Researcher: This site on 5-formyltetrahydrofolate cyclo-ligase from Porcincola intestinalis sets an arginine-rich helical surface beside loops bearing hydrophobic side chains and exposed backbone. A binder has to accommodate both, and our starting point is a 65-residue minibinder.

The target: MDEEKKTIRAQIRRLRAQMTREEIGQRSLEIWQRVLESDAYRSCSVIYIYMSLPGEVETRTLIQRAWEDGKKVAVPKTDLEKRQLHFYEIRHFGQVKPGVMGILEPSEEEGARRAPDPDGAVLMIMPGVAFDRRRSRIGYGGGFYDRYLELHPHLQTAAAAFDFQILDKVPAGEHDKKPDCIYTPSEVIR

The starting binder: MSNEERRKYLYERLAGLRFERYDLYEELVASKSEEEKEEIRRRMEIVRRKFLRTLEEIDELLASE

Predicted starting complex, target first:
């Protein structure tokens, strides 16, 4: 299981590296167009979403559009010692700065505030490395989103992925949480 | 190496370092002794510094375009 997941992560890492910056941008816009047209997006008032790294599905454009649509946006801060994610509302990108992993995280010093526990008005966009058509997911490791979803089992979730991140079968354990649907440039997987 | 080849290399390296950091984190959680934990934390800090340097190299490359 763990060795198979490591092989898949390496494969996806190499495939992502082959994308040009233009391809990443264009494929990301196609993903977000599908999200913007969804009932889940249209009905939510709050988006929980990650800050993307270079080479990932670009999340800043969805964040910007969510603010323009009058929605609140919250982004995660990783607490390695407590093994938890904590979501903070941000109102502009000046409120994120590099955290302990080098990933942009919300800054209370810059005015980001801890979001209340999520309710039915929240849509969470989950990251992932690979998925299959049964919506099984391989994450980056550490189990942070799986633990978060155990605490919030009714949270509505989606994942964003490039088409090559959809595999025939993904190894998944009993505790690996599935998104409710997956948006790719070419399709929506429910 | 061309700028595009270097960009692809740096993006791949960034992702690899992220995975390595999480692999070390899982080792840390599974470790039974403080001596092992301190060694793992030291390795995680090395990986974190490489990750941040890789981000800087990406920023420098993109700024030169």
């Amino acid at each position: 299981m763990d060795e198979e997941k490591k092989t898949i992560r390496a494969q996806i890492r190499r495939l992502r590296a082959q994308m040009t910056r233009e391809e990443i941008g264009q494929r990301s816009l196609e993903i977000w167009q599908r999200v913007l047209e969804s009932d889940a997006y249209r009905s939510c008032s709050v988006i929980y979403i990650y800050m993307s790294l270079p080479g990932e599905v670009e999340t800043r454009t969805l964040i910007q559009r969510a603010w323009e649509d009058g929605k609140k946006v919250a982004v995660p801060k990783t607490d390695l010692e407590k093994r938890q994610l904590h979501f903070y509302e941000i109102r502009h990108f000046g409120q994120v700065k590099p955290g302990v992993m080098g990933i942009l995280e919300p800054s209370e010093e810059e005015g980001a505030r801890r979001a209340p526990d999520p309710d039915g008005a929240v849509l969470m966009i989950m990251p992932g490395v690979a998925f299959d058509r049964r919506r099984s997911r391989i994450g980056y490791g550490g189990g942070f989103y799986d633990r978060y979803l155990e605490l919030h089992p009714h949270l509505q979730t989606a994942a964003a992925a490039f088409d090559f991140q959809i595999l025939d079968k993904v190894p998944a354990g009993e505790h690996d949480k599935k998104p409710d649907c997956i948006y790719t440039p070419s399709e929506v997987i429910r | 190496m061309s700028n595009e080849e270097r960009r692809k290399y740096l993006y791949e390296r960034l992702a690899g370092l992220r995975f390595e950091r999480y692999d070390l984190y899982e080792e840390l959680v599974a470790s039974k002794s403080e001596e092992e934990k301190e060694e793992i934390r030291r390795r995680m800090e090395i990986v974190r510094r490489k990750f941040l340097r890789t981000l800087e190299e990406i920023d420098e490359l993109l700024a030169s375009e």

Modeller: The binder's first helix runs along the site, with its second helix meeting the loops alongside. All structures and binding effects here are computed estimates that experiments would have to confirm. I'll label target residues as such; the rest are the binder's. Each trial is compared with the parent sequence, meaning the best design so far.

Researcher: Is aspartate in place of Leu14, with tyrosine in place of Arg18, an improvement?

Modeller: No, it's predicted to be a large step backward. In the parent's first helix, Leu14 rests on target Pro54 and Arg18 forms a salt bridge with target Glu56. The variant has no reliably modelled binding position. Putting charge against proline and removing an ion pair could both contribute.

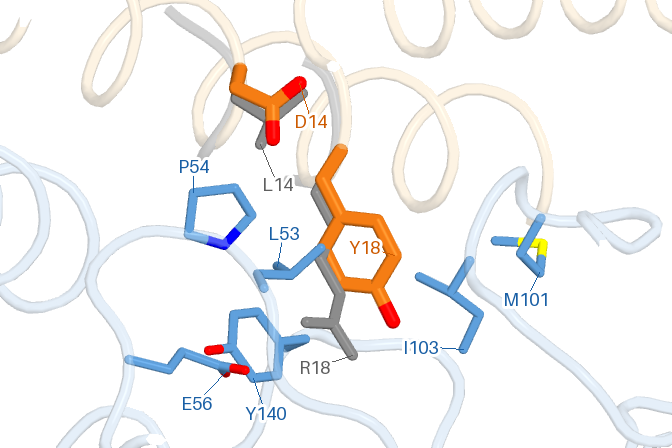
Aspartate in place of Leu14 and tyrosine in place of Arg18, with old side chains gray, new ones orange, and target residues including Pro54, Glu56 and Tyr140 blue. Here and below, any dashes link polar atoms that lie close in one sampled model; some don't hold up in repeat predictions, and the text doesn't count them.

Researcher: Predict how complex formation responds to glutamine in place of Glu4, valine in place of Tyr11 and glutamate in place of Leu14.

Modeller: It's predicted to be strongly disfavoured, with no trustworthy arrangement of the chains. Tyr11 ordinarily covers target Ile24, Pro54 and Gly55. Shrinking it while charging position 14 plausibly spoils that nonpolar patch.

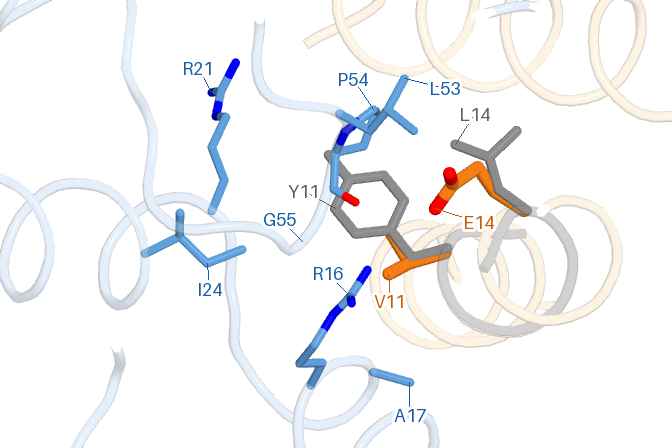
Valine in place of Tyr11 and glutamate in place of Leu14, with target Ile24, Pro54 and Gly55.

Researcher: True or false: asparagine in place of Arg7, with glutamate in place of Phe19, would favour binding.

Modeller: False; predicted binding is about unchanged. Position 7 trades a hydrogen bond to target Met19's backbone for one to target Arg21. Glu19 gives up the ring's packing against target Val129 and Tyr140, but takes over Glu12's salt bridge to target Arg13. These exchanges may roughly cancel.

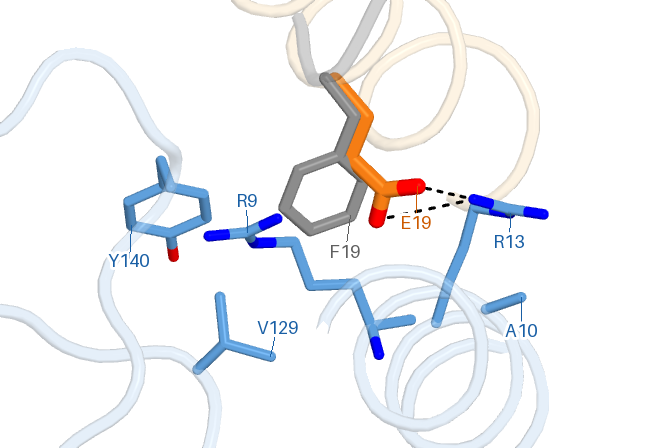
Glutamate in place of Phe19, with target Arg9, Arg13, Val129 and Tyr140.

Researcher: Does leucine in place of Glu4, with isoleucine in place of Met44, improve on the parent sequence?

Modeller: No, the prediction is far worse, with no dependable docking. Glu4 only grazes target Thr20, and Met44, on the second helix, has no lasting target contact, so the contacts don't explain this.

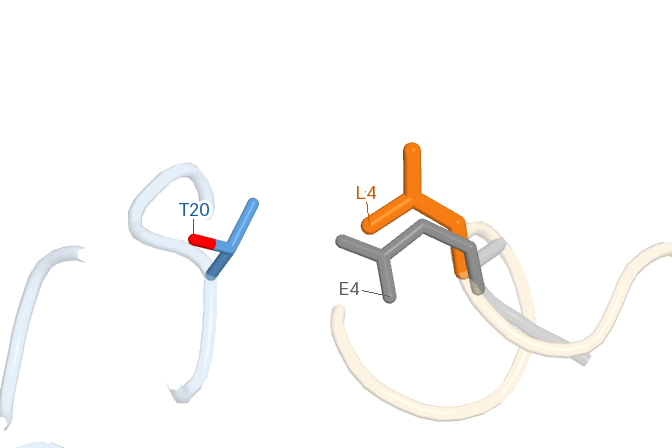
Leucine in place of Glu4, with target Thr20.

Researcher: What do you predict for leucine in place of Phe51 and tyrosine in place of Leu55?

Modeller: Complex formation is expected to be strongly disfavoured. Phe51 lies against target Leu53 and Gly102, whereas leucine hardly reaches the surface. Tyr55 meets target Leu53 and hydrogen-bonds to target Gly102's backbone, but abandons Leu55's contact with target Pro54. The new bond apparently cannot repay the disturbed packing.

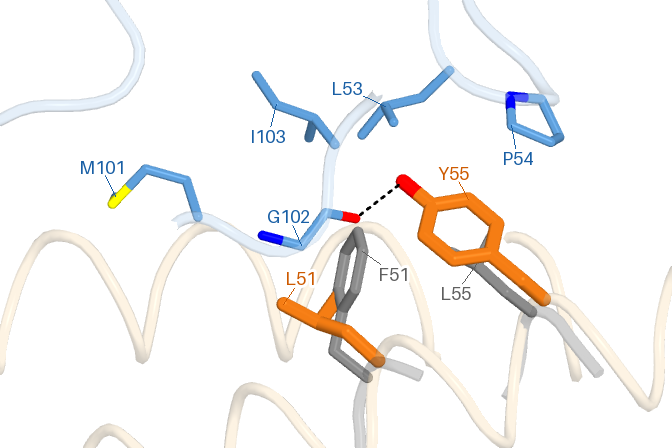
Leucine in place of Phe51 and tyrosine in place of Leu55, with target Leu53, Pro54 and Gly102.

Researcher: True or false: binding would benefit from asparagine in place of Glu4, isoleucine in place of Leu14 and leucine in place of Asp23.

Modeller: False; modelled binding is much poorer. Ile14 only brushes target Pro54, perhaps because it branches closer to the backbone than leucine. Target Arg13 also loses its Glu12 salt bridge and Phe19 contact. Positions 4 and 23 have little contact before or after, though they may still contribute.

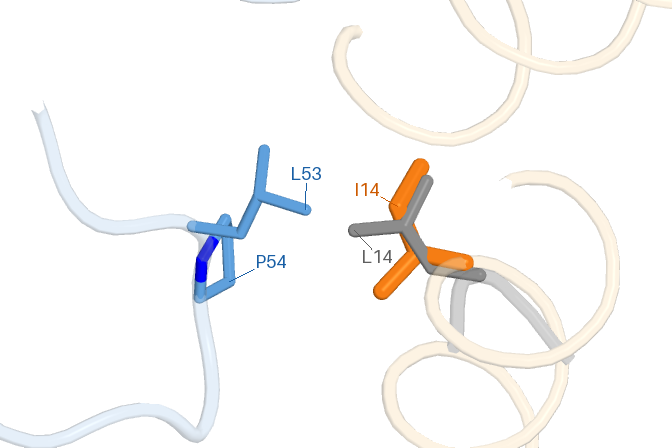
Isoleucine in place of Leu14, with target Leu53 and Pro54.

Researcher: Is glutamine in place of Glu12, with alanine in place of Ile58, an improvement?

Modeller: No, it's a predicted step backward. Gln12 still touches target Arg13 and Ala17 but lacks the charge for a salt bridge. Ala58 falls short of target Pro54, which isoleucine reaches. Either loss could matter.

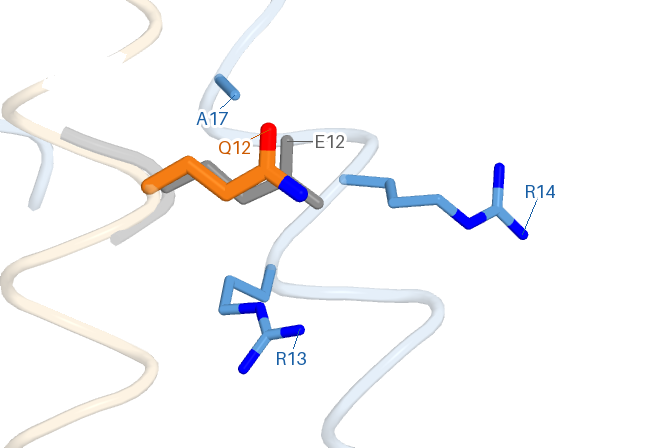
Glutamine in place of Glu12, with target Arg13, Arg14 and Ala17.

Researcher: Predict the outcome of aspartate in place of Tyr22 and phenylalanine in place of Val29.

Modeller: Complex formation is predicted to be favoured, and both swaps enter the parent sequence. Asp22 gives up target Met101 and Phe144 but hydrogen-bonds to target Gly141's backbone. Where valine meets only target Arg83, Phe29 also reaches target Leu80, Gly142 and Phe144, possibly making up for the ring removed at 22. Asp23 also gains a salt bridge to target Arg9. Neither swap can be credited alone.

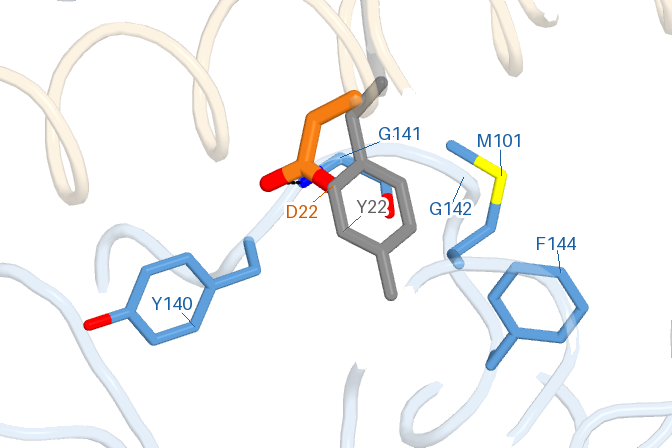
Aspartate in place of Tyr22, with target Met101, Tyr140, Gly141 and Phe144.

Researcher: True or false: tryptophan in place of Ala15, methionine in place of the binder's Arg21 and phenylalanine in place of Leu62 would favour binding.

Modeller: True, by prediction, and all three carry forward. Alanine scarcely meets the target, while Trp15 spreads over target Arg16, Leu53, Glu56 and Tyr140 and hydrogen-bonds to target Pro54's backbone. Positions 21 and 62 keep their respective partners, target Met101 and target Arg21. Filling the space at 15 is a plausible explanation, though it isn't isolated.

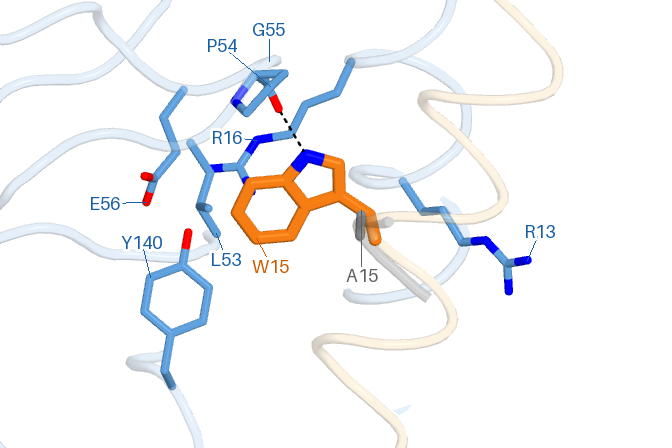
Tryptophan in place of Ala15, with target Arg16, Leu53, Pro54, Glu56 and Tyr140.

Researcher: Does leucine in place of Arg7, with tyrosine in place of Arg18, improve on that parent?

Modeller: No, predicted binding weakens. Leucine's side chain cannot supply Arg7's hydrogen bonds to the backbone of target Ala17 and Met19, which may account for some of the decline. Position 18 stays against target Tyr140 while moving from target Ile103 to target Leu53.

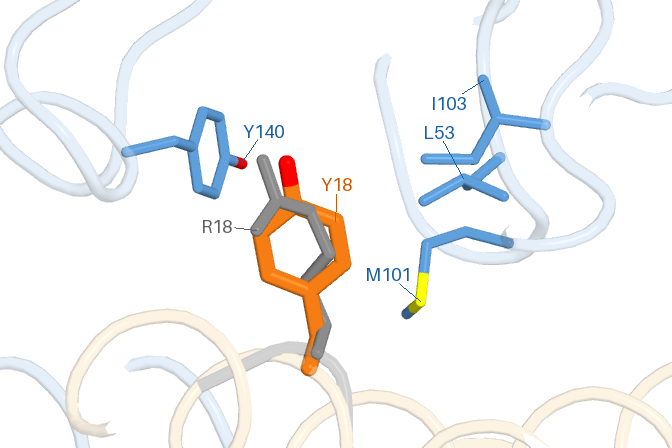
Tyrosine in place of Arg18, with target Leu53, Ile103 and Tyr140.

Researcher: How would glycine in place of Lys8 and tyrosine in place of Phe62 affect complex formation?

Modeller: They're predicted to leave it about the same, so the parent stays. Position 8 only skims the target either way, and both rings at 62 lie against target Arg21. Salt bridges from Arg41 to target Glu81 and from Glu65 to target Arg21 disappear, suggesting neither is essential.

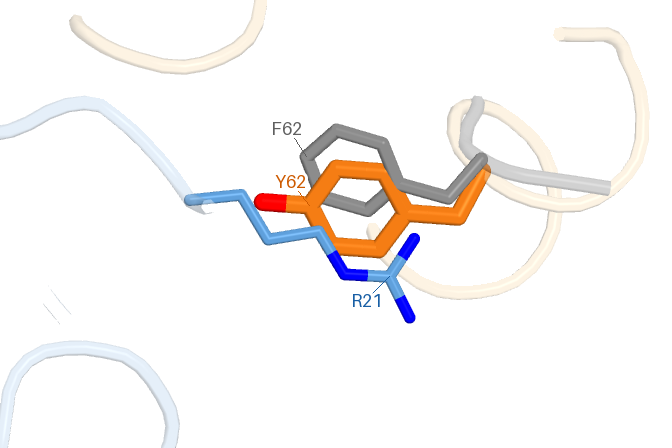
Tyrosine in place of Phe62, with target Arg21.

Researcher: True or false: arginine in place of Glu12, tyrosine in place of Phe51 and histidine in place of Phe62 would favour binding.

Modeller: False; computed binding is essentially unaffected. In this parent, Glu12 has a backbone hydrogen bond with target Arg13 rather than a salt bridge, and arginine preserves it. Tyr51 keeps a ring against target Leu53 and adds a hydrogen bond to target Met101's backbone, while His62 still meets target Arg21.

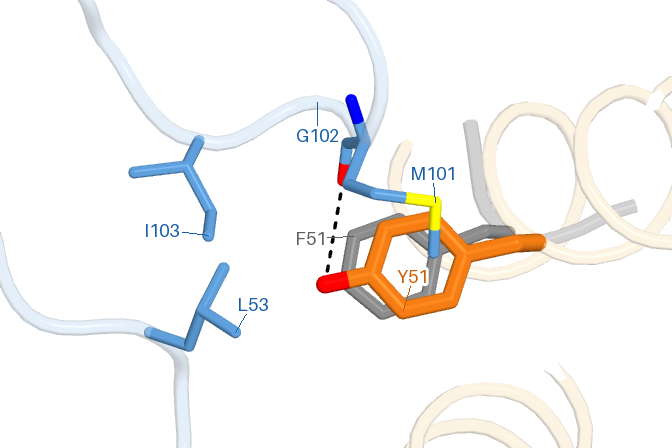
Tyrosine in place of Phe51, with target Leu53, Met101 and Gly102.

Researcher: Is histidine in place of Trp15, with tyrosine in place of Phe19, an improvement?

Modeller: No, it's predicted to be on par. His15 loses target Tyr140 but retains much of tryptophan's packing and the bond to target Pro54, plausibly because both rings offer an NH donor. Tyr19 leaves target Val129 and hydrogen-bonds to target Arg9's backbone.

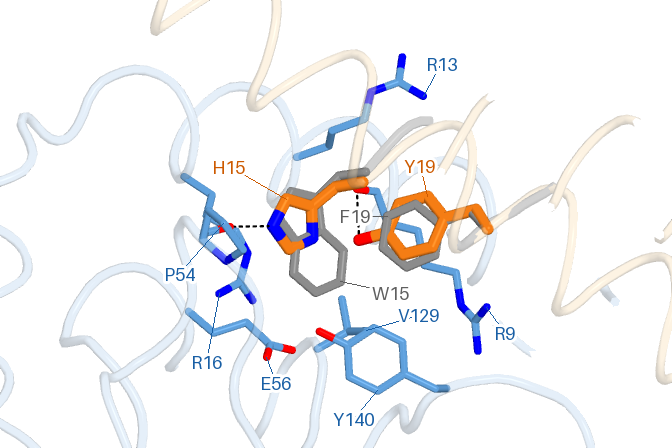
Histidine in place of Trp15 and tyrosine in place of Phe19, with target Arg9, Arg13, Pro54 and Tyr140.

Researcher: Predict the effect of methionine in place of Arg41 and aspartate in place of Arg48.

Modeller: Complex formation is expected to change very little. Met41 drops the salt bridge to target Glu81, which again looks dispensable. Position 48 shifts its hydrogen bonding from the backbone of target Gly99 and Val100 to that of target Met101, so this loop seems to accept either charge.

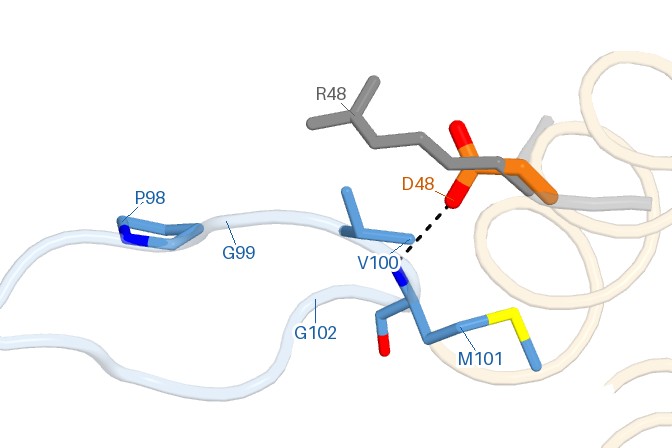
Aspartate in place of Arg48, with target Gly99, Val100 and Met101.

Researcher: True or false: phenylalanine in place of Leu17, with lysine in place of Arg41, would help binding.

Modeller: False; the prediction is about level, and the parent again stands. Neither residue at 17 steadily touches the target, and lysine keeps the positive charge that pairs with target Glu81.

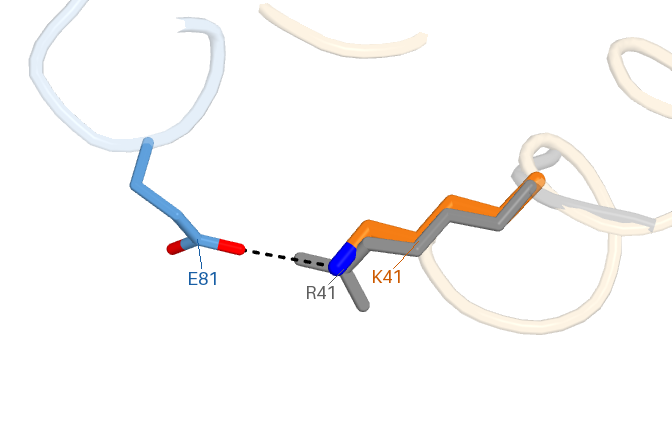
Lysine in place of Arg41, with target Glu81.

Researcher: Does phenylalanine in place of Tyr11, with valine in place of Tyr25, improve on the parent sequence?

Modeller: Yes, it's a predicted improvement, and both are kept. Phe11 retains target Ala17, Pro54 and Gly55 and regains target Ile24. Val25 holds target Leu80 and Phe144 and adds target Met101. Both swaps remove a hydroxyl, which may suit these nonpolar surroundings. Glu12 also recovers its salt bridge with target Arg13.

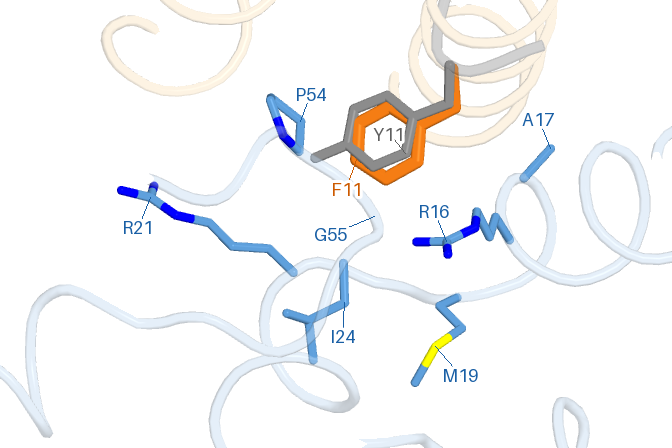
Phenylalanine in place of Tyr11, with target Ala17, Ile24, Pro54 and Gly55.

Researcher: What do you predict for glutamate in place of Arg7, isoleucine in place of Phe29 and glutamate in place of Arg48?

Modeller: Complex formation is computed to be strongly disfavoured. Glu7 bonds to target Arg21's backbone instead of target Ala17 and Met19, and Ile29 loses target Leu80 and Phe144. Glu48 bonds to target Met101's backbone much as the tolerated aspartate does, so I suspect the other two swaps more.

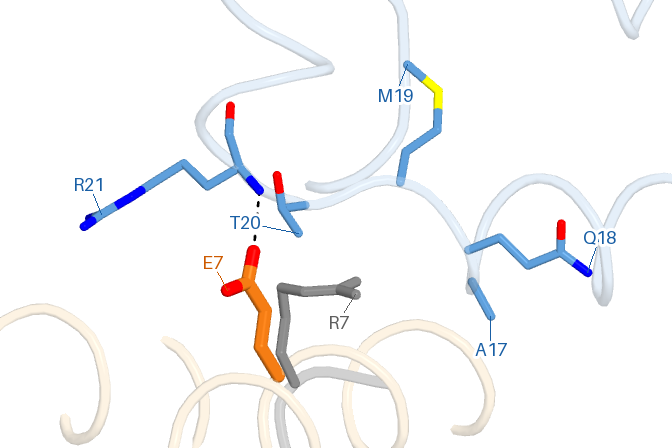
Glutamate in place of Arg7, with target Ala17, Met19, Thr20 and Arg21.

Researcher: True or false: threonine in place of Arg7, with tyrosine in place of Ile58, would favour binding.

Modeller: False; it's expected to disfavour binding. Thr7 loses arginine's backbone bonds and finds no steady partner, while Tyr58 still meets target Pro54. Threonine's short reach is a likely cause, though the added bulk at 58 could contribute.

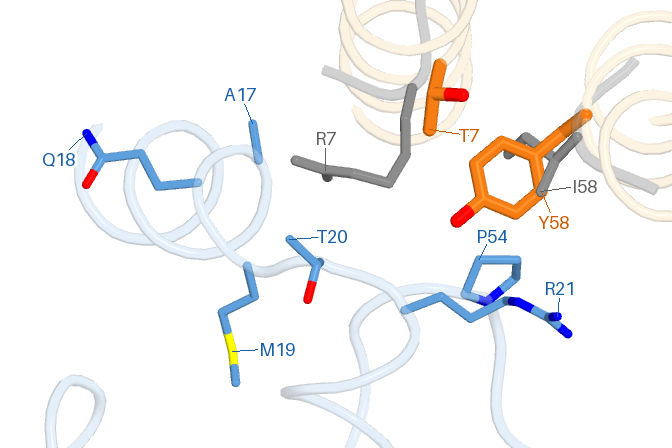
Threonine in place of Arg7 and tyrosine in place of Ile58, with target Ala17, Met19, Thr20 and Pro54.

Researcher: Which design comes out best overall?

Modeller: The one carrying Phe11, Trp15, Met21, Asp22, Val25, Phe29 and Phe62. It has a confidently modelled interface and is predicted to bind far better than the start.

Its sequence: MSNEERRKYLFERLWGLRFEMDDLVEELFASKSEEEKEEIRRRMEIVRRKFLRTLEEIDELFASE

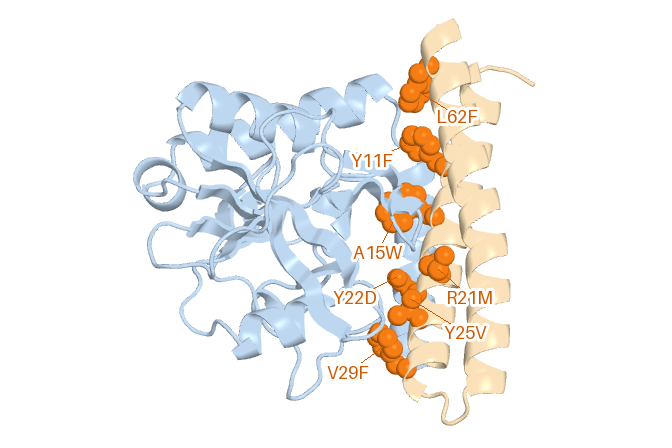
The whole final complex, with the target pale blue, the binder pale orange and side chains that differ from the start as orange spheres.

Researcher: So what does this target want from a binder?

Modeller: The swaps come in groups, so individual preferences are inferences. The predictions favour nonpolar cover around target Leu53 and Pro54, from Phe11, Leu14, Leu55, Ile58 and an aromatic ring at 51. They favour a hydrogen-bonding ring at 15, and Val25 with Phe29 against target Leu80 and Phe144. The favoured polar contacts include bonds to exposed backbone: Arg7 to target Ala17 and Met19, and Asp22 to target Gly141. Positions 41, 48 and 62 appear more permissive.

The predictions argue against charge or isoleucine at 14, tyrosine at 18, and smaller aliphatic residues replacing the rings at 11, 29 or 51. At 7, they discourage leucine, threonine and glutamate, although asparagine is tolerated in one combination.